Engineer: Which surface of the target does this minibinder cover?

Analyst: The target is the sulfur carrier subunit of molybdopterin synthase, from the Terrabacteria group. The binder covers a largely hydrophobic patch of strands and loops, plus the C-terminal tail. All structures and outcomes here come from comparing computed models, not from measurement.

Engineer: The target sequence is MTVQIRVFAHLKTVLGAETLSADLSEGASVAELLGYLQEVYPELRRWRSSVRVAVNWEYVPADTALQEGDEVALIPPVSGG

The starting binder is PSPAMSALLDALRIGRVMVRSGASEQELRERFRFMVPPEPEFLRIVEELIRAHRRSREAFDRLAARYLQ

Structure prediction before any mutation:
């Protein structure tokens, strides 16, 4: 399953992109997505504890299962962290 | 769009997530202060959104969606 992830604000500058792509197992969790992204985009490791994931316009727990067609967003922290 | 407009639009998109997730007015203001350039037009938009949020989550969402069109 391929998932598209929108990024915002300074994450766009750090990553050089407005969207990221992840190739995950069917039914993968948000935690698995974050692990994948940190491996493919090492720049994200500095925010690993402060970045939040939204699915379909709501923050969700890390154990939330992803489905094809989900709108996924990676939200940076408010303050410099 | 300009860098300033792009920053405003990103702030609105994040604001919609925050409001749908139950963020307080204080949390929303802090996000906007961090992200939105301090231009008079943008600050007026921020205050309009805060007033809508005081009414309801739905009012905020509708107004933010209008600006994102």
């Amino acid at each position: 399953m391929t998932v598209q992830i929108r990024v915002f604000a300074h994450l766009k500058t750090v990553l050089g992109a407005e969207t990221l792509s992840a190739d995950l197992s069917e039914g993968a969790s948000v935690a698995e997505l974050l692990g994948y992204l940190q491996e493919v985009y090492p720049e994200l490791r500095r925010w690993r504890s402060s970045v939040r994931v939204a699915v379909n316009w709501e923050y969700v727990p890390a154990d939330t299962a992803l489905q094809e067609g989900d709108e996924v967003a990676l939200i940076p922290p408010v303050s410099g962290g | 769009p300009s860098p300033a407009m792009s920053a405003l639009l990103d702030a609105l998109r994040i604001g919609r997530v925050m409001v749908r997730s139950g963020a307080s007015e204080q949390e929303l203001r802090e996000r906007f202060r961090f992200m939105v350039p301090p231009e008079p037009e943008f600050l007026r938009i921020v205050e309009e959104l805060i007033r809508a949020h005081r009414r309801s989550r739905e009012a905020f969402d509708r107004l933010a969606a209008r600006y994102l069109q």

What does F34K/M35E do to it?

Analyst: Binder F34 rests on target V78, and M35 grazes target A9. The mutant ranks higher and becomes the best design so far. Both contacts persist, though binder D10 loses its hydrogen bond to the A9 backbone. The contacts don't explain the gain.

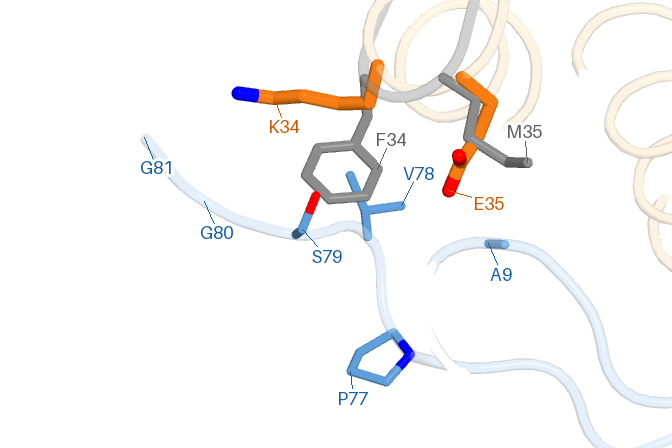
F34K/M35E near target A9 and V78, with old side chains gray, new ones orange and target residues blue. Dashes in these pictures mark polar contacts in a single prediction; a bond that most other predictions lack is treated as absent in the text.

Engineer: And R16K/K34E on top of that?

Analyst: Binder R16 lies against target W57, and K34 against V78. Predicted affinity rises, so both mutations are kept. K16 still meets W57, while E34 adds hydrogen bonds to the target's S79 side chain and the S79 and G80 backbone. Carboxylates are good acceptors, so gripping the tail probably helps, though E34 isn't tested alone.

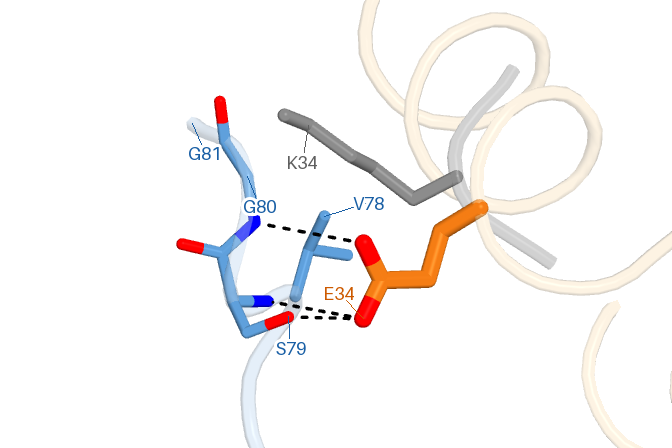
K34E beside target V78, S79 and G80.

Engineer: What about R13Y/H53F?

Analyst: Binder R13 touches target F8 and W57 but sits near the like charge of R6; binder H53 has no lasting target contact. The pair is predicted to be advantageous and carries forward. Y13 contacts target R6, F8, W57 and A73 and hydrogen-bonds to E71, while F53 makes no steady contact. Trading repulsion for an aromatic fit is the likely reason.

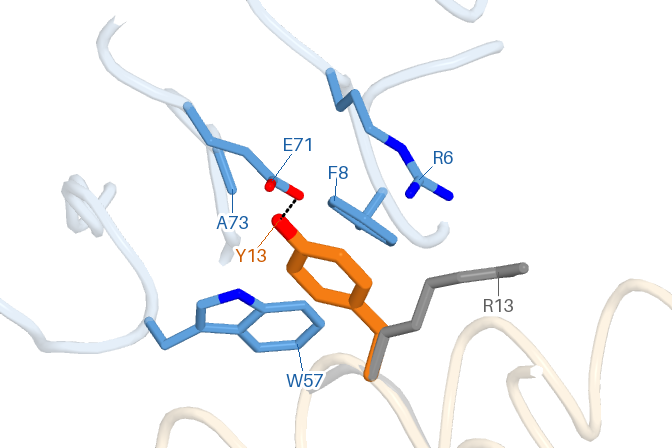
R13Y among target R6, F8, W57, E71 and A73.

Engineer: How does Y13S/R20K compare?

Analyst: Binder Y13 fills that site, and R20 leans on target W57. This mutant ranks lower. S13 reaches only F8 and W57, a loss that seems to outweigh K20's new contact with target E58 and hydrogen bond to the N56 backbone.

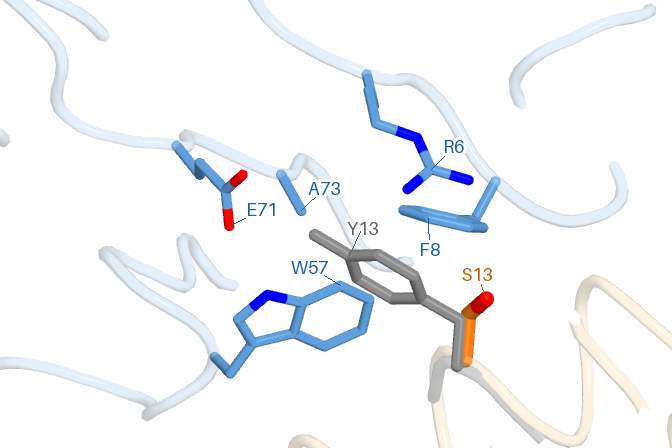
Y13S with target R6, F8, W57, E71 and A73.

Engineer: What happens with M18K/R31A?

Analyst: Binder M18 brushes target Y59; R31 lies along V78 and hydrogen-bonds to the P76 backbone. The modelled interaction gets much weaker. K18 only skims Y59 and V78, A31 loses touch with the target, and binder E34 loses its bonds to S79. A loosened tail may be responsible, though K18 could contribute.

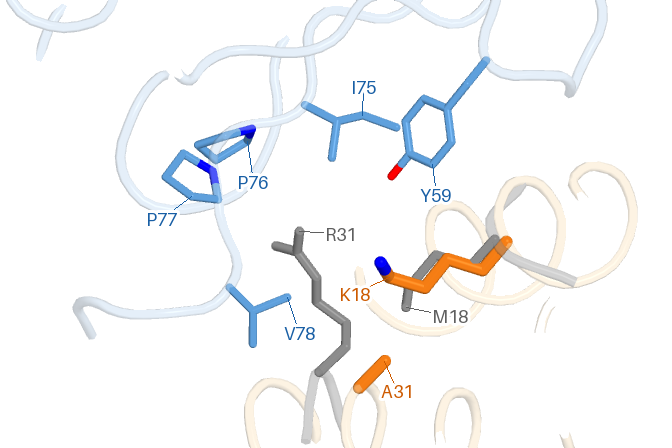
M18K/R31A near target Y59, P76 and V78.

Engineer: And Q26A/D61E?

Analyst: Neither binder residue has a steady target contact. The pair is predicted to be tolerated, with no real gain, and isn't kept. Both stay off the interface. Binder R20 gains a salt bridge to target E58 and a bond to the W57 backbone, apparently without benefit.

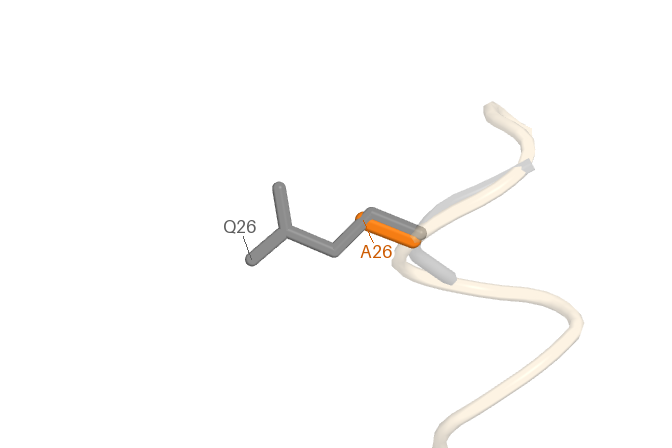
Q26A, with no target residue close enough to draw.

Engineer: What does K16P/E30P do?

Analyst: Binder K16 touches target W57, and E30 touches V78. Predicted affinity falls. P16 keeps its contact, P30 hardly reaches V78, and binder Y13 loses its bond to E71. Proline lacks a backbone NH, so it may distort these helices.

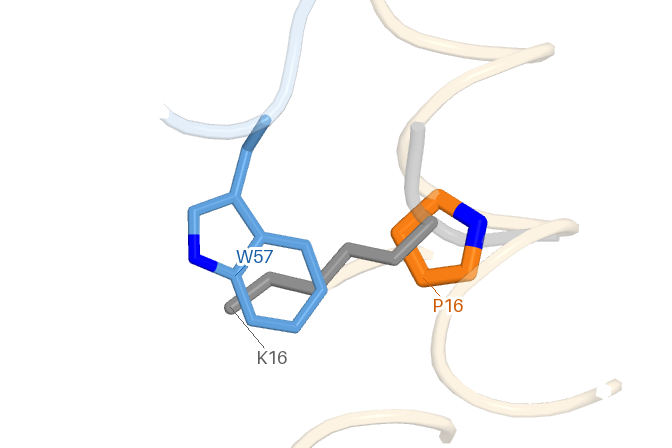
K16P beside target W57.

Engineer: How about Y13D/I14F?

Analyst: Binder Y13 spans the site between target R6 and W57, and I14 nestles against F8 and I75. The mutant is expected to be a far weaker binder. It has no reliable modelled placement, so contacts can't be read. Aspartate may suit the aromatic neighbours poorly, and phenylalanine may crowd the site.

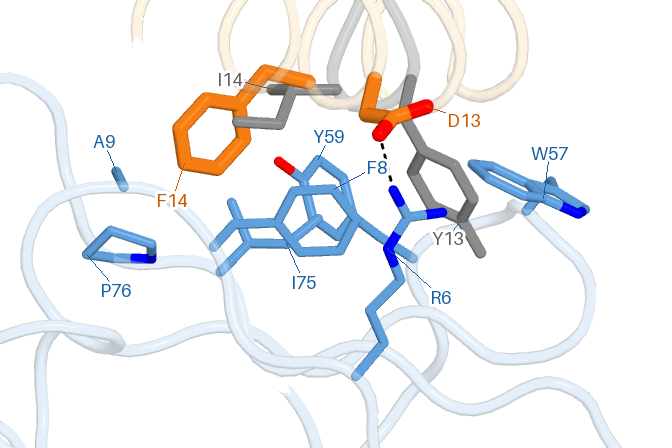
Y13D/I14F near target R6, F8, W57 and I75.

Engineer: And V17I/M18L?

Analyst: Binder V17 sits among target A54, W57, E58, Y59 and I75, with M18 at the edge of Y59. The mutant ranks lower. I17 keeps those neighbours and L18 meets Y59 more fully, but binder Y13 loses A73. Extra bulk at 17 may nudge the helix.

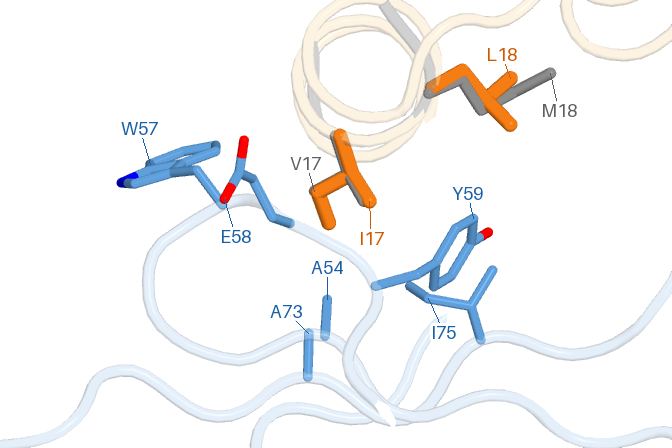
V17I/M18L with target A54, W57, Y59 and I75.

Engineer: What about V17S/E35P?

Analyst: Binder V17 occupies that same hollow, and E35 just reaches target A9. This is predicted to be severely damaging, and the binder finds no dependable position. Serine may leave the hollow underfilled, or proline may disrupt the second helix.

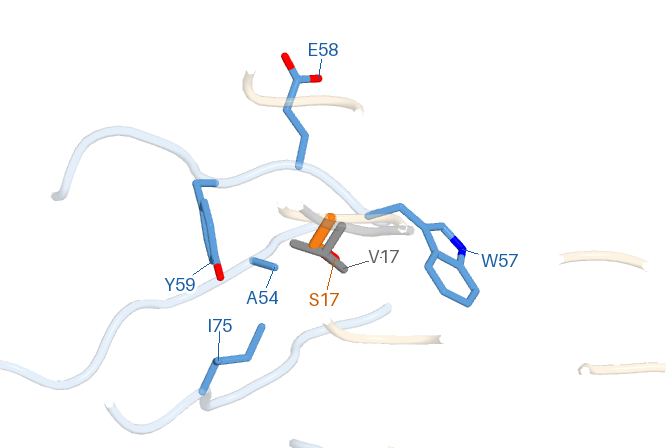
V17S among target A54, W57, E58, Y59 and I75.

Engineer: How does Q26E/R31V fare?

Analyst: Binder Q26 is off the interface, while R31 holds target P76 and V78. The modelled interaction weakens. E26 stays clear, and V31 touches V78 without the P76 bond. Binder E34 loses its packing against V78 and S79 and its S79 backbone bond, suggesting valine is too short to support the tail.

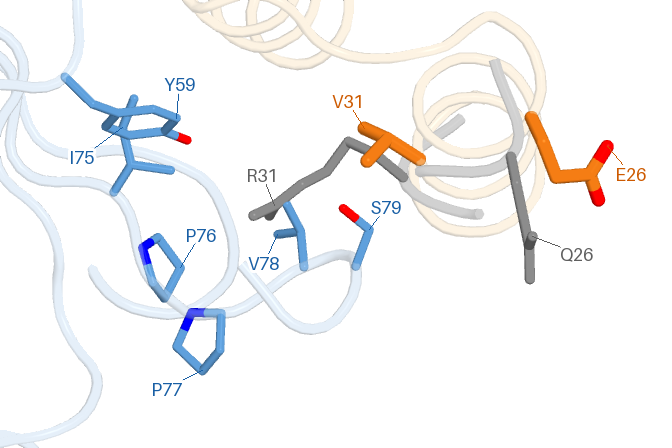
Q26E/R31V near target P76, V78 and S79.

Engineer: And E35D/L68F?

Analyst: Binder E35 grazes target A9, and L68 rests against W57. A weaker binder is expected. D35 still grazes A9, but F68 leaves W57 and binder E34 loses its S79 backbone bond. Either loss could matter.

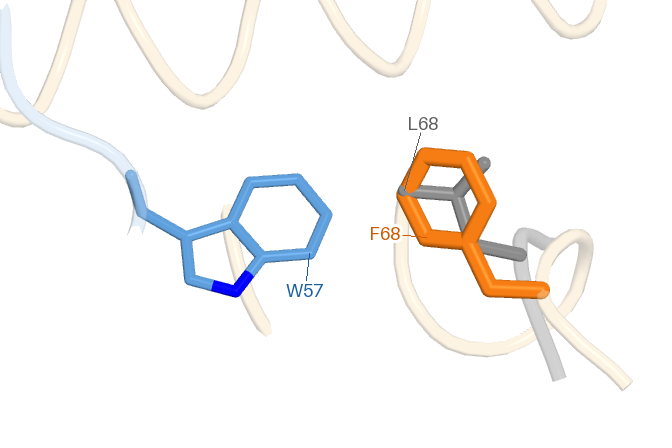
L68F near target W57.

Engineer: What comes of R31P/E34N?

Analyst: Binder R31 and E34 supply the hydrogen bonds to the target's tail. Predicted affinity drops sharply. P31 only brushes V78, and N34 only V78 and S79. Those bonds vanish, probably because both side chains are shorter and proline strains the helix.

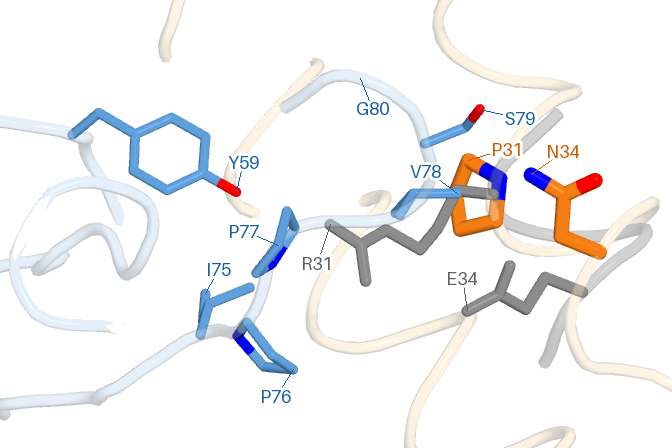
R31P/E34N along target P76, V78, S79 and G80.

Engineer: And V17I/M18Y?

Analyst: Binder V17 fills the hollow by target W57, and M18 skims Y59. This mutant ranks lower. Y18 lies against Y59, but I17 loses E58 and binder Y13 again loses A73. Both I17 mutants share that last loss, which hints at crowding, although both also change position 18.

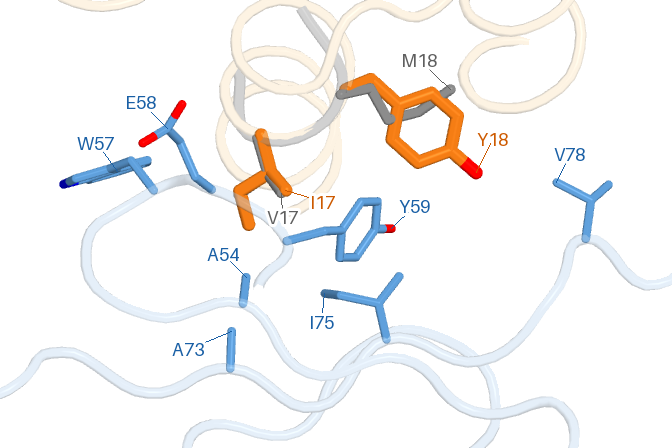
V17I/M18Y with target W57, E58, Y59 and A73.

Engineer: What about K16R/R31M?

Analyst: Binder K16 meets target W57, and R31 meets P76 and V78. Predicted affinity is essentially unchanged, and the mutant isn't kept. R16 retains W57, and M31 retains V78 without the P76 bond. Elsewhere, binder I14 trades F8 for V78, E27 gains G80, and E34 loses V78. Length at 31 may matter more than the hydrogen bond.

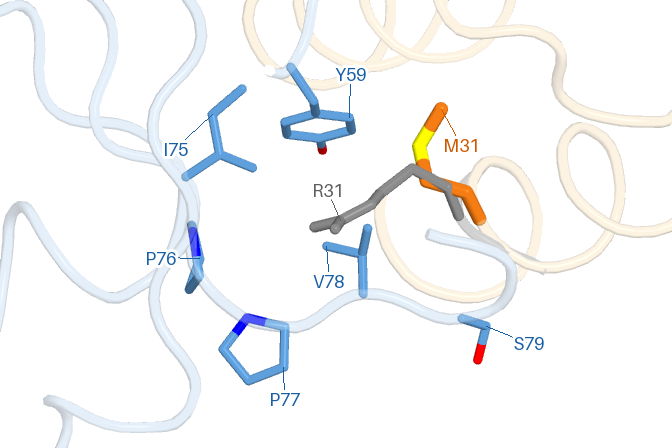
R31M beside target P76 and V78.

Engineer: How does I14N/M18L do?

Analyst: Binder I14 contacts target F8 and I75, and M18 lightly touches Y59. The mutant ranks far lower, with no trustworthy binding geometry. L18 also appears in a milder setback, so the likelier cause is polar asparagine against a hydrophobic surface.

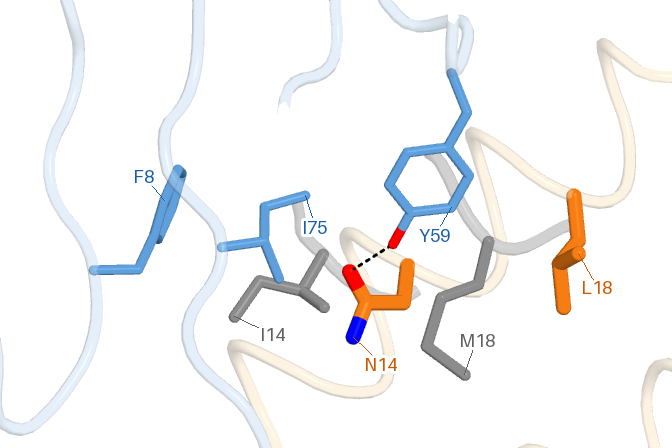
I14N/M18L near target F8, Y59 and I75.

Engineer: And V17T/M18E?

Analyst: Binder V17 reaches from target A54 to I75, with M18 beside Y59. The mutations are predicted to be tolerated but bring no advance. T17 loses only A54, and E18 contacts and hydrogen-bonds to Y59. Threonine probably preserves valine's shape, and the new bond may offset any cost.

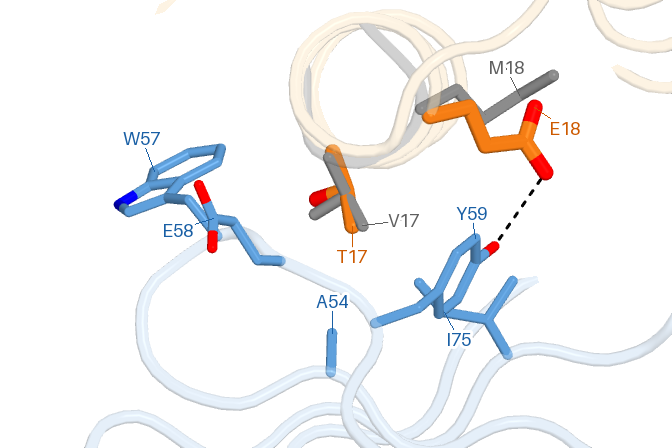
V17T/M18E with target A54, W57, Y59 and I75.

Engineer: Which design is best overall?

Analyst: The one carrying R13Y/R16K/F34E/M35E/H53F. It ranks far higher than the start, with a confidently modelled interface.

Its sequence is PSPAMSALLDALYIGKVMVRSGASEQELRERFREEVPPEPEFLRIVEELIRAFRRSREAFDRLAARYLQ

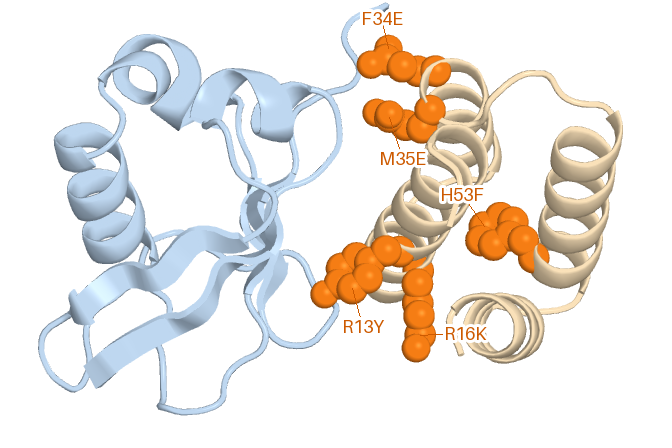
The final complex, with the target pale blue, the binder pale orange and side chains that differ from the start as orange spheres.

Engineer: So what does this target want from a binder?

Analyst: On the binder's first helix, the predictions favor tyrosine at 13, between target R6, F8 and W57 and bonding to E71. They favor isoleucine at 14 against F8 and I75, and a valine-sized residue at 17. Binder K16, R20 and L68 surround target W57, while D10 pairs with K12 and S21 bonds to the Y59 backbone.

For the target's tail, they favor a long side chain at binder 31, arginine or methionine, and glutamate at 34 to bond with S79 and G80. Because mutations come in pairs, individual effects remain inferences. The predictions argue against small residues at 13, polar or bulky ones at 14, serine or isoleucine at 17, short ones at 31, and prolines in the contacting helices.